The target was the sulfur carrier subunit of molybdopterin synthase from Actinomycetes, a small protein that supplies sulfur for molybdenum cofactor biosynthesis. Its site was a stretch of beta sheet with the adjoining loops.

Target sequence: MNETKTIRVRYWAAARSAAGVAEESVDVPGPLSLAELRAEVAQRHPDSRLPDVIAVCSVLIGDRPVSSGDPGAVVVRPGDTVEFLPPFAGG

Starting design, a 70-residue minibinder: PLAEIAAFVATIKDEPYRGFLTHIIKHIRRNQYQVEHGGLSRRQRREREEAIAGFKEKLAKVLARYRAEQ

Here is the predicted structure of the unmutated complex.
Amino acid sequence: MNETKTIRVRYWAAARSAAGVAEESVDVPGPLSLAELRAEVAQRHPDSRLPDVIAVCSVLIGDRPVSSGDPGAVVVRPGDTVEFLPPFAGG
Amino acid sequence: PLAEIAAFVATIKDEPYRGFLTHIIKHIRRNQYQVEHGGLSRRQRREREEAIAGFKEKLAKVLARYRAEQ
């Protein structure tokens, strides 16, 4: 049961370059907001562009896209996969 | 078939789906353009082709999720 205490985070395109990895696991005590997850991920990559990049990314949870305009209302649960896709560069 | 998928995506009214699918399609098109015209090394071309494959797989999964929810 302890294996469901993690969230799998995947990075695409510029987010992958900024993170330096295609994916990572984040240990969490329970459900958290997308806003809280973004902050946790940013703290793991402090000397990178990742904090700035993920602030403008489109987000998937389990292949379902979520609105980026309300991250405090979006719940992420242990066992979820969250994916960050930045907008097309220059746009 | 990407052009047909793009045309369909433009008709989607569910904004998170339309926005995300549009972004993936733009990434696919950018990478395809670079493979065709970018003067890439063998390694760079392989990396771009792998990225294209990954984006296409994700495009298919997200689109399938959208269709299942209609």

On the target's strands, Trp12, Leu60 and Leu85 offered a hydrophobic surface bordered by Arg10, Ser58 and Glu83. One target loop presented Asp63, Arg64 and Pro65, and another Pro86, Pro87 and Phe88. The binder met this site with helix 2 (interface positions 16 to 30) and helix 3 (54 to 69). All structures and binding outcomes here came from a predictive model, not from measurement. Each step edited the best design so far, initially the starting design.

The first step put glutamate in place of the binder's Lys58 and tryptophan in place of its Arg65. Lys58 had lain against the target's Trp12 and Leu60, near Arg10, forming salt bridges with Asp63 and Glu83; Arg65 had sat near the target's like-charged Arg64. Predicted affinity fell sharply, and the pair was dropped. The variant could not be placed reliably on the target. Repulsion between Glu58 and the target's acids was a plausible cause, though the edits were not tested separately.

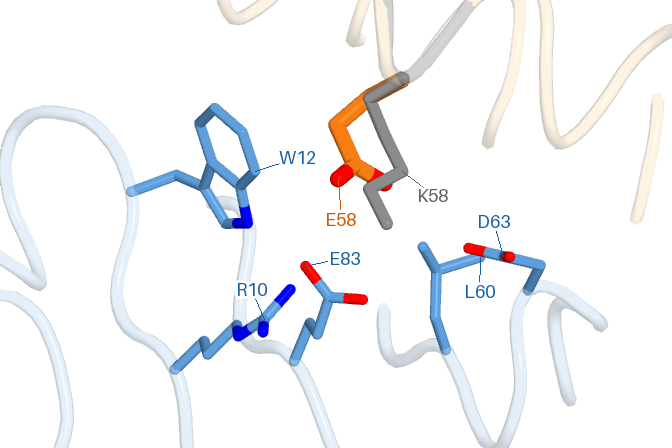
Glutamate (orange) in place of Lys58 (gray), overlaid on the earlier pose, with target Arg10, Trp12, Leu60, Asp63 and Glu83 in blue. Dashes in these pictures mark polar contacts in a single prediction; the text counts only contacts that most of the models share.

Next came phenylalanine in place of His23, which had hydrogen-bonded to the target's Ser58 and touched its Pro87. The variant ranked lower, so histidine stayed. The new ring lay against target Ser58, Leu85, Pro86 and Pro87, but may have been too bulky or rigid to fit well enough to repay the lost hydrogen bond.

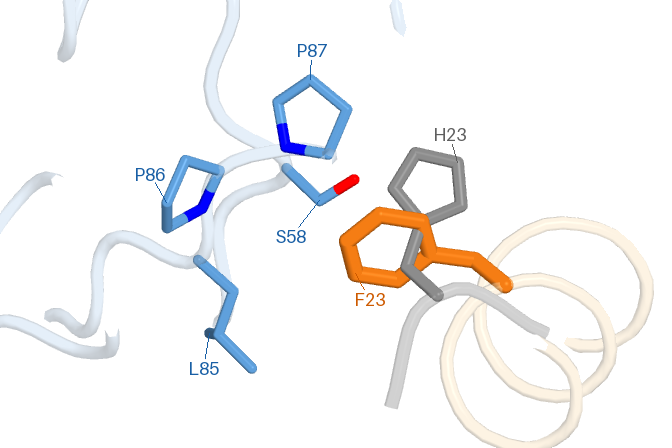
Phenylalanine in place of His23, with target Ser58, Leu85, Pro86 and Pro87.

The third step put tryptophan in place of both Gly54, which had grazed the target's Trp12, and Lys58, the partner of its Asp63 and Glu83. The calculation strongly disfavored the pair, and it was set aside. Trp54 reached target Arg10 and Trp12, while Trp58 met Trp12, Leu60 and Glu83 there without any salt bridge. The binder's Phe20 and Ile24 also lost the target's Leu85. Lost charge pairing, crowding by the large rings, or both could have been responsible.

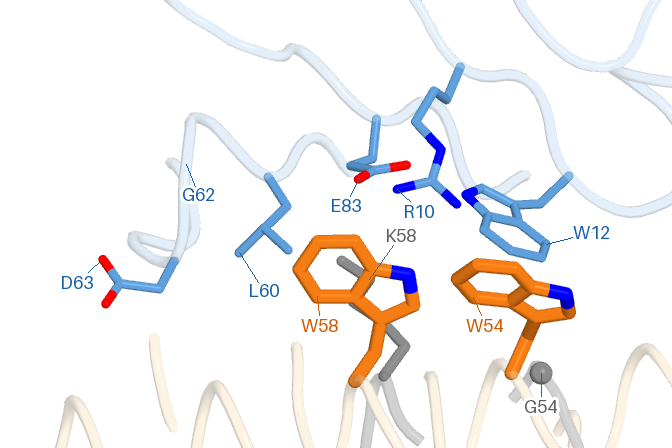
Tryptophans in place of Gly54 and Lys58, with target Arg10, Trp12, Leu60, Asp63 and Glu83.

Threonine was then tried in place of Lys26, which had rested on the target's Phe88. Predicted affinity hardly moved, and lysine was retained. Thr26 made no lasting target contact, while the binder's His23 gained a hydrogen bond to the backbone of target Pro86. The lysine's contact appeared dispensable or easily offset.

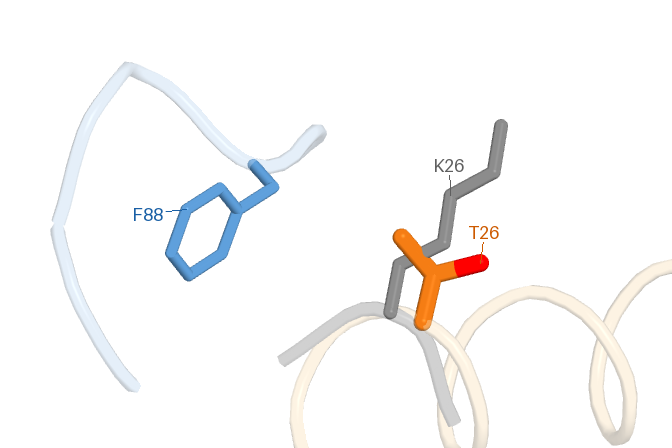
Threonine in place of Lys26, with target Phe88.

The fifth step combined phenylalanine in place of Arg30, a neighbor of the target's Phe88, with serine in place of Phe55, which had covered the target's Trp12 and Leu85. The variant ranked about level and was not kept. Phe30 still met target Phe88, and Ser55 only brushed target Trp12. The ring at 55 may have mattered little, unless the other edit masked its loss.

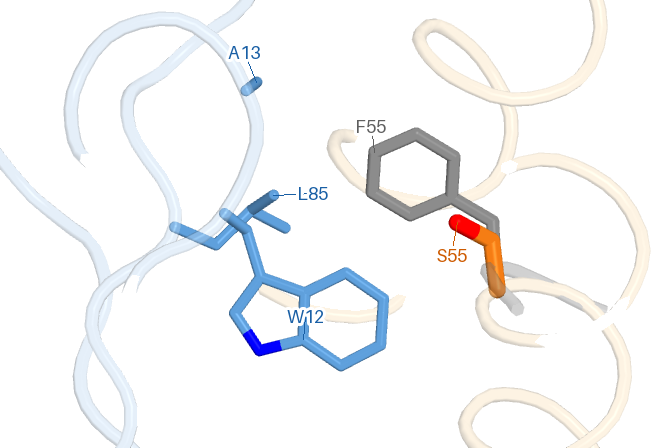
Serine in place of Phe55, with target Trp12, Ala13 and Leu85.

Tryptophan in place of Tyr17 came together with glutamate in place of Arg65. The tyrosine had touched the target's Pro65, and the arginine had been close to its Arg64. These edits were expected neither to help nor to hurt, and neither was carried forward. Trp17 lay against target Arg64 and Pro65, and Glu65 formed a salt bridge with that arginine. Packing lost by the binder's Ile24 and Val62 may have cancelled any gain.

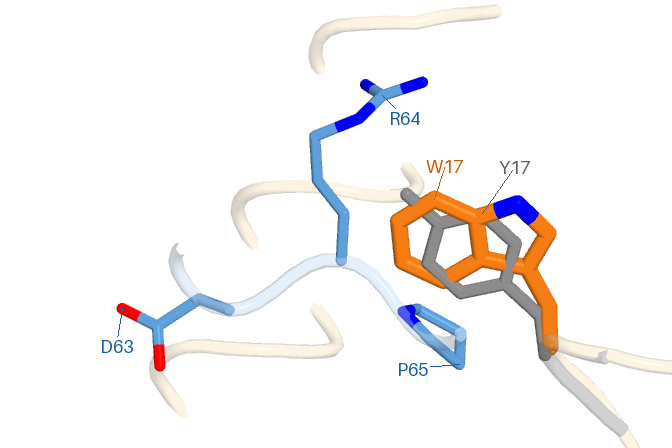
Tryptophan in place of Tyr17, with target Asp63, Arg64 and Pro65.

The seventh step put glycine in place of Arg30, whose side chain had leaned on the target's Phe88. This edit was predicted to boost binding, and the variant became the best design so far. Gly30 scarcely reached that ring, and the binder's His23 and Ile24 lost their packing against target Pro87 and Leu85, respectively. The contacts did not explain the gain, although removing a long side chain might have given the target's loop room to settle.

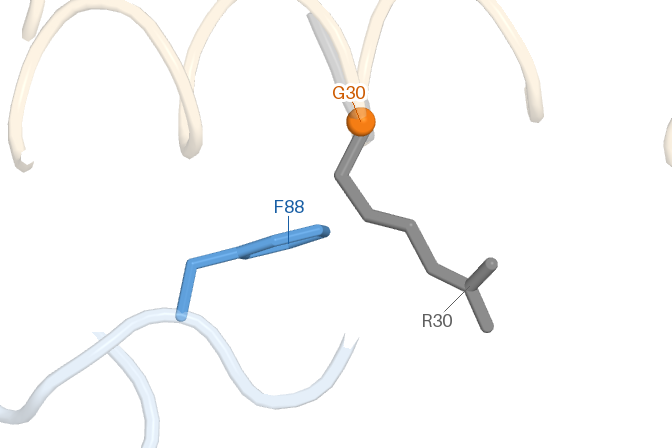
Glycine in place of Arg30, with target Phe88.

With Gly30 carried forward, arginine went in place of Phe20, which had sat among the target's Ser58, Leu60, Pro65 and Leu85. The calculation showed no real preference, so phenylalanine remained. Arg20 kept all those contacts except Leu85, and hydrogen-bonded to the target's Ser58 and the backbone of its Val59. Its long aliphatic stem probably stood in for part of the ring while its tip found polar partners.

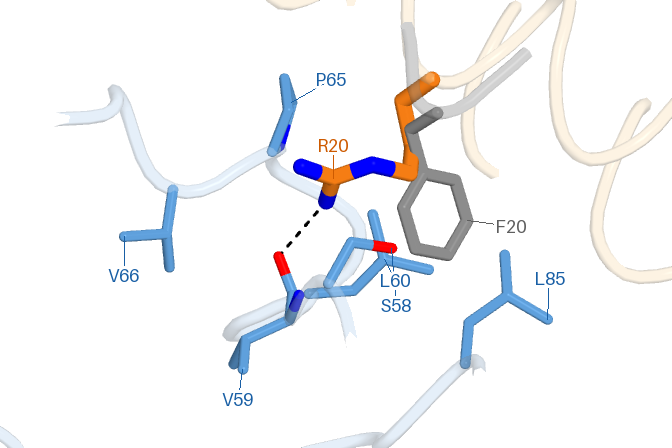
Arginine in place of Phe20, with target Ser58, Val59, Leu60, Pro65 and Leu85.

The ninth step put aspartate in place of the same central Phe20 and phenylalanine in place of His27. The histidine had touched the target's Leu85 and Phe88 and hydrogen-bonded to the backbone of its Pro86. The variant ranked far lower and was discarded. With no dependable pose, new contacts could not be read. A short, charged aspartate would be costly to bury beside target Leu60, and phenylalanine could not supply the hydrogen bond, so either edit may have contributed.

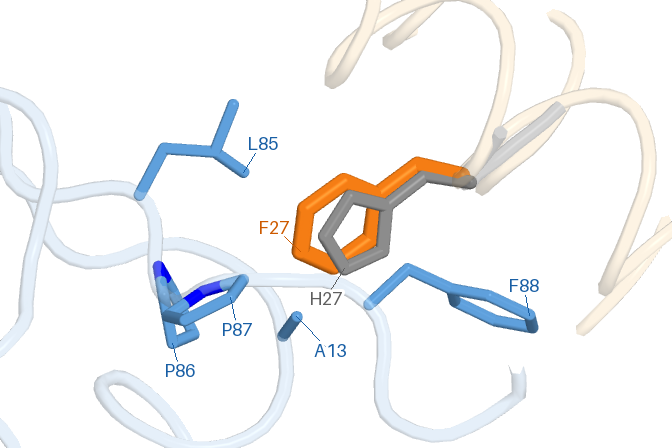
Phenylalanine in place of His27, overlaid on the earlier pose, with target Leu85, Pro86, Pro87 and Phe88.

Alanine in place of Pro16 was then paired with methionine in place of Phe20. The proline had lain along the target's Pro65, Val66 and Ser67, and the phenylalanine against its Ser58, Leu60, Pro65 and Leu85. Predicted affinity rose, and both edits entered the best design so far. Ala16 kept target Pro65 and Ser67, while Met20 exchanged target Leu85 for Val59. Flexible methionine may have followed the sheet more closely, but its share could not be separated from the alanine's.

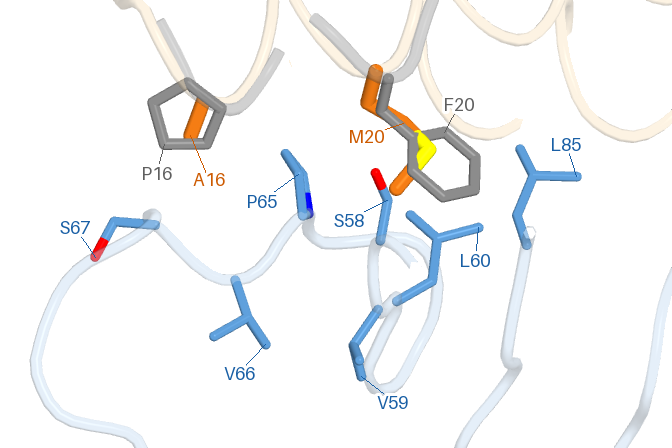
Alanine in place of Pro16 and methionine in place of Phe20, with target Ser58, Val59, Leu60, Pro65 and Ser67.

The eleventh step tested tryptophan in place of Glu69, which had formed a salt bridge with the target's Arg64. Predicted binding was essentially unchanged, and glutamate stayed. Trp69 found no stable partner, though the binder's Arg65 now touched target Asp63. The salt bridge seemed to add little, as is common for ion pairs at an interface's edge.

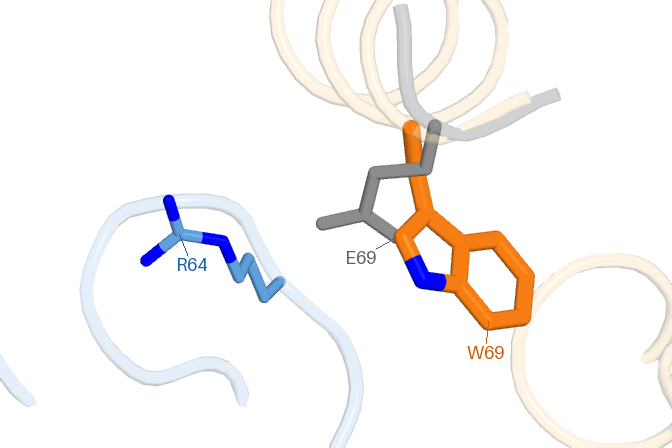
Tryptophan in place of Glu69, with target Arg64.

Leucine followed in place of His23, which by then touched the target's Leu85 and Pro87 and hydrogen-bonded to its Ser58 and Pro86 backbone. The edit was favored by the calculation and joined the best design so far. Leu23 lay along the target from Leu85 through Phe88. The binder's Met20 and Ile24 gained target Leu85 as His27 and Phe55 lost it, and Lys26 regained target Phe88. A compact aliphatic side chain apparently suited this nonpolar stretch well enough to outweigh the hydrogen bonds. The larger phenylalanine had not, albeit in an earlier design, which suggested that shape mattered alongside hydrophobicity.

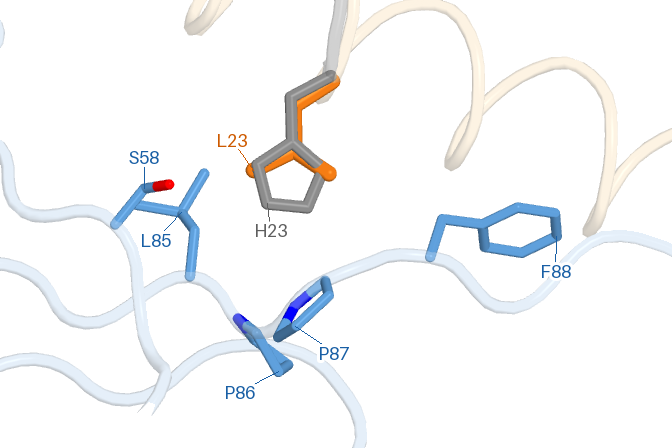
Leucine in place of His23, with target Ser58, Leu85, Pro86, Pro87 and Phe88.

The thirteenth step put proline in place of His27, which had touched the target's Phe88 and hydrogen-bonded to its Pro86 backbone. This was predicted to diminish binding, so histidine was kept. Pro27 still met target Phe88, but the hydrogen bond was gone and the binder's Leu23 lost target Pro86 and Pro87. Proline cannot donate a hydrogen bond and may also have distorted helix 2.

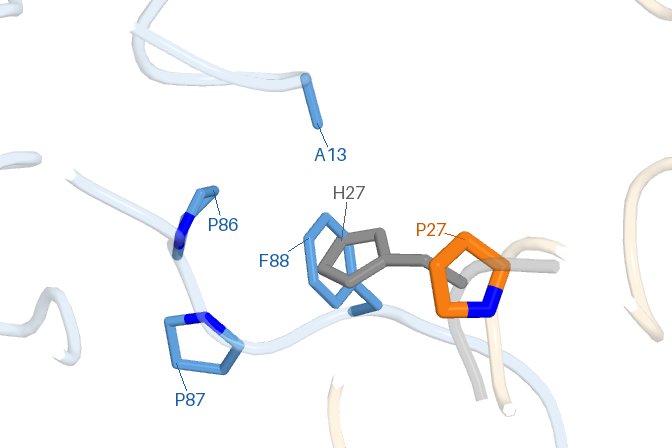
Proline in place of His27, with target Ala13, Pro86, Pro87 and Phe88.

Leucine was next tried in place of Lys61, which had rested against the target's Asp63. The ranking held about steady, and the edit was not adopted. Leu61 made only glancing contact with that aspartate, which the binder's Val62 now touched. The lysine had formed no salt bridge there, so its charge was probably of little value.

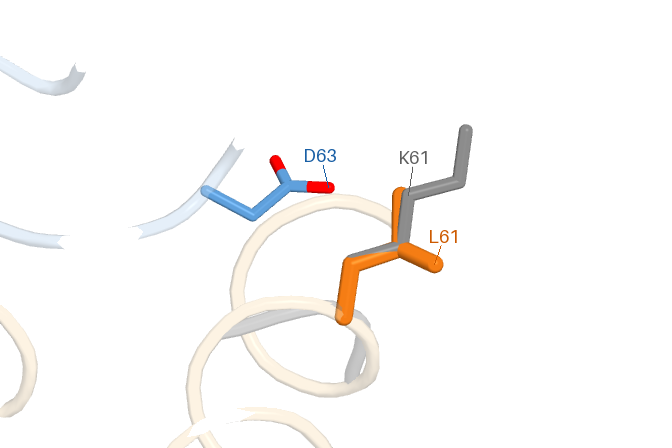
Leucine in place of Lys61, with target Asp63.

The fifteenth step put leucine in place of Ile24, a contact of the target's Leu85. Little effect on binding was expected, and isoleucine remained. Leu24 met the same residue, while the binder's Leu23 lost target Pro86 and its Val62 gained target Asp63. The position seemed to accept either hydrophobic isomer.

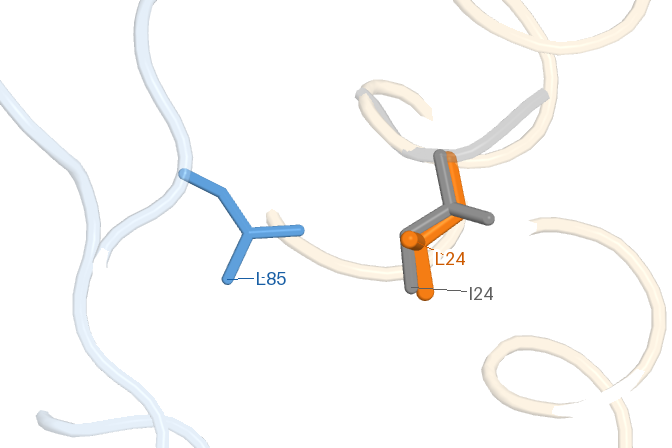
Leucine in place of Ile24, with target Leu85.

Arginine then went in place of both Ile24 and Lys58. The isoleucine had touched the target's Leu85, and the lysine had spanned its Trp12, Leu60, Asp63 and Glu83. Predicted affinity fell steeply, and both edits were dropped. Arg24 formed salt bridges with target Asp63 and Glu83. Arg58 still paired with target Asp63 and stayed near Arg10, but lost Trp12, Leu60 and Glu83. The new ion pairs apparently could not replace the lost hydrophobic packing, though neither edit was isolated.

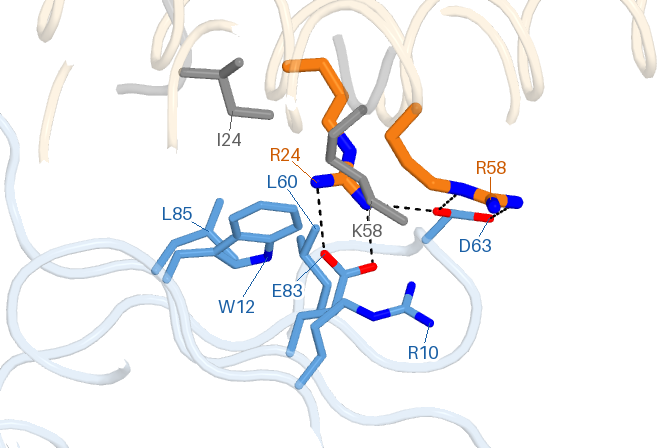
Arginines in place of Ile24 and Lys58, with target Arg10, Trp12, Leu60, Asp63, Glu83 and Leu85.

The seventeenth step put isoleucine in place of Tyr17, which had lain on the target's Pro65, and leucine in place of Gly30, which had skimmed its Phe88. The pair was expected to hurt considerably and was not kept. Ile17 still met target Pro65, and Leu30 pressed on target Phe88, while the binder's His27 lost that ring and its Leu23 lost target Pro86. Renewed bulk at 30 may have displaced the loop, but losing the aromatic ring at 17 could also have mattered.

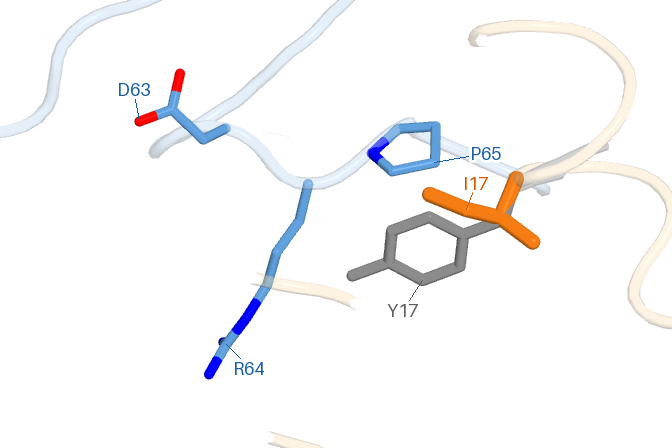
Isoleucine in place of Tyr17, with target Asp63, Arg64 and Pro65.

The best design overall carried alanine in place of Pro16, methionine in place of Phe20, leucine in place of His23 and glycine in place of Arg30. It ranked far higher than the start, with a confidently predicted interface.

Final sequence: PLAEIAAFVATIKDEAYRGMLTLIIKHIRGNQYQVEHGGLSRRQRREREEAIAGFKEKLAKVLARYRAEQ

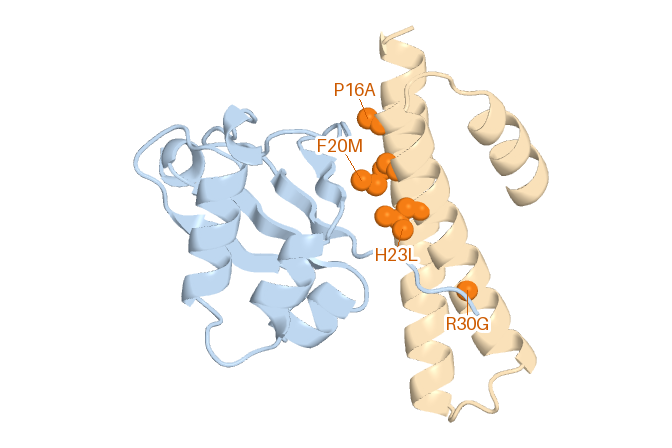
The whole final complex, with the target pale blue, the binder pale orange and side chains that differ from the start as orange spheres.

Against this target, the predictions favored a largely nonpolar face on helix 2: methionine at 20 over the target's Leu60 and Leu85, introduced together with alanine at 16; leucine at 23 along the target's Leu85 to Phe88; and isoleucine or leucine at 24. They also favored histidine at 27, bonded to the target's Pro86 backbone, and glycine at 30. On helix 3 they favored keeping Lys58, whose stem covered target Trp12 and Leu60 while its charge paired with Asp63 and Glu83. Every variant replacing it ranked far lower, though each carried a second edit. Binder positions 26, 61 and 69 tolerated the edits tried, as did 55 and 65 within particular pairs. The calculation disfavored phenylalanine at 23 and proline at 27 and, on the less certain evidence of paired edits, isoleucine at 17, aspartate at 20, arginine at 24, phenylalanine at 27, leucine at 30 and tryptophan at 54.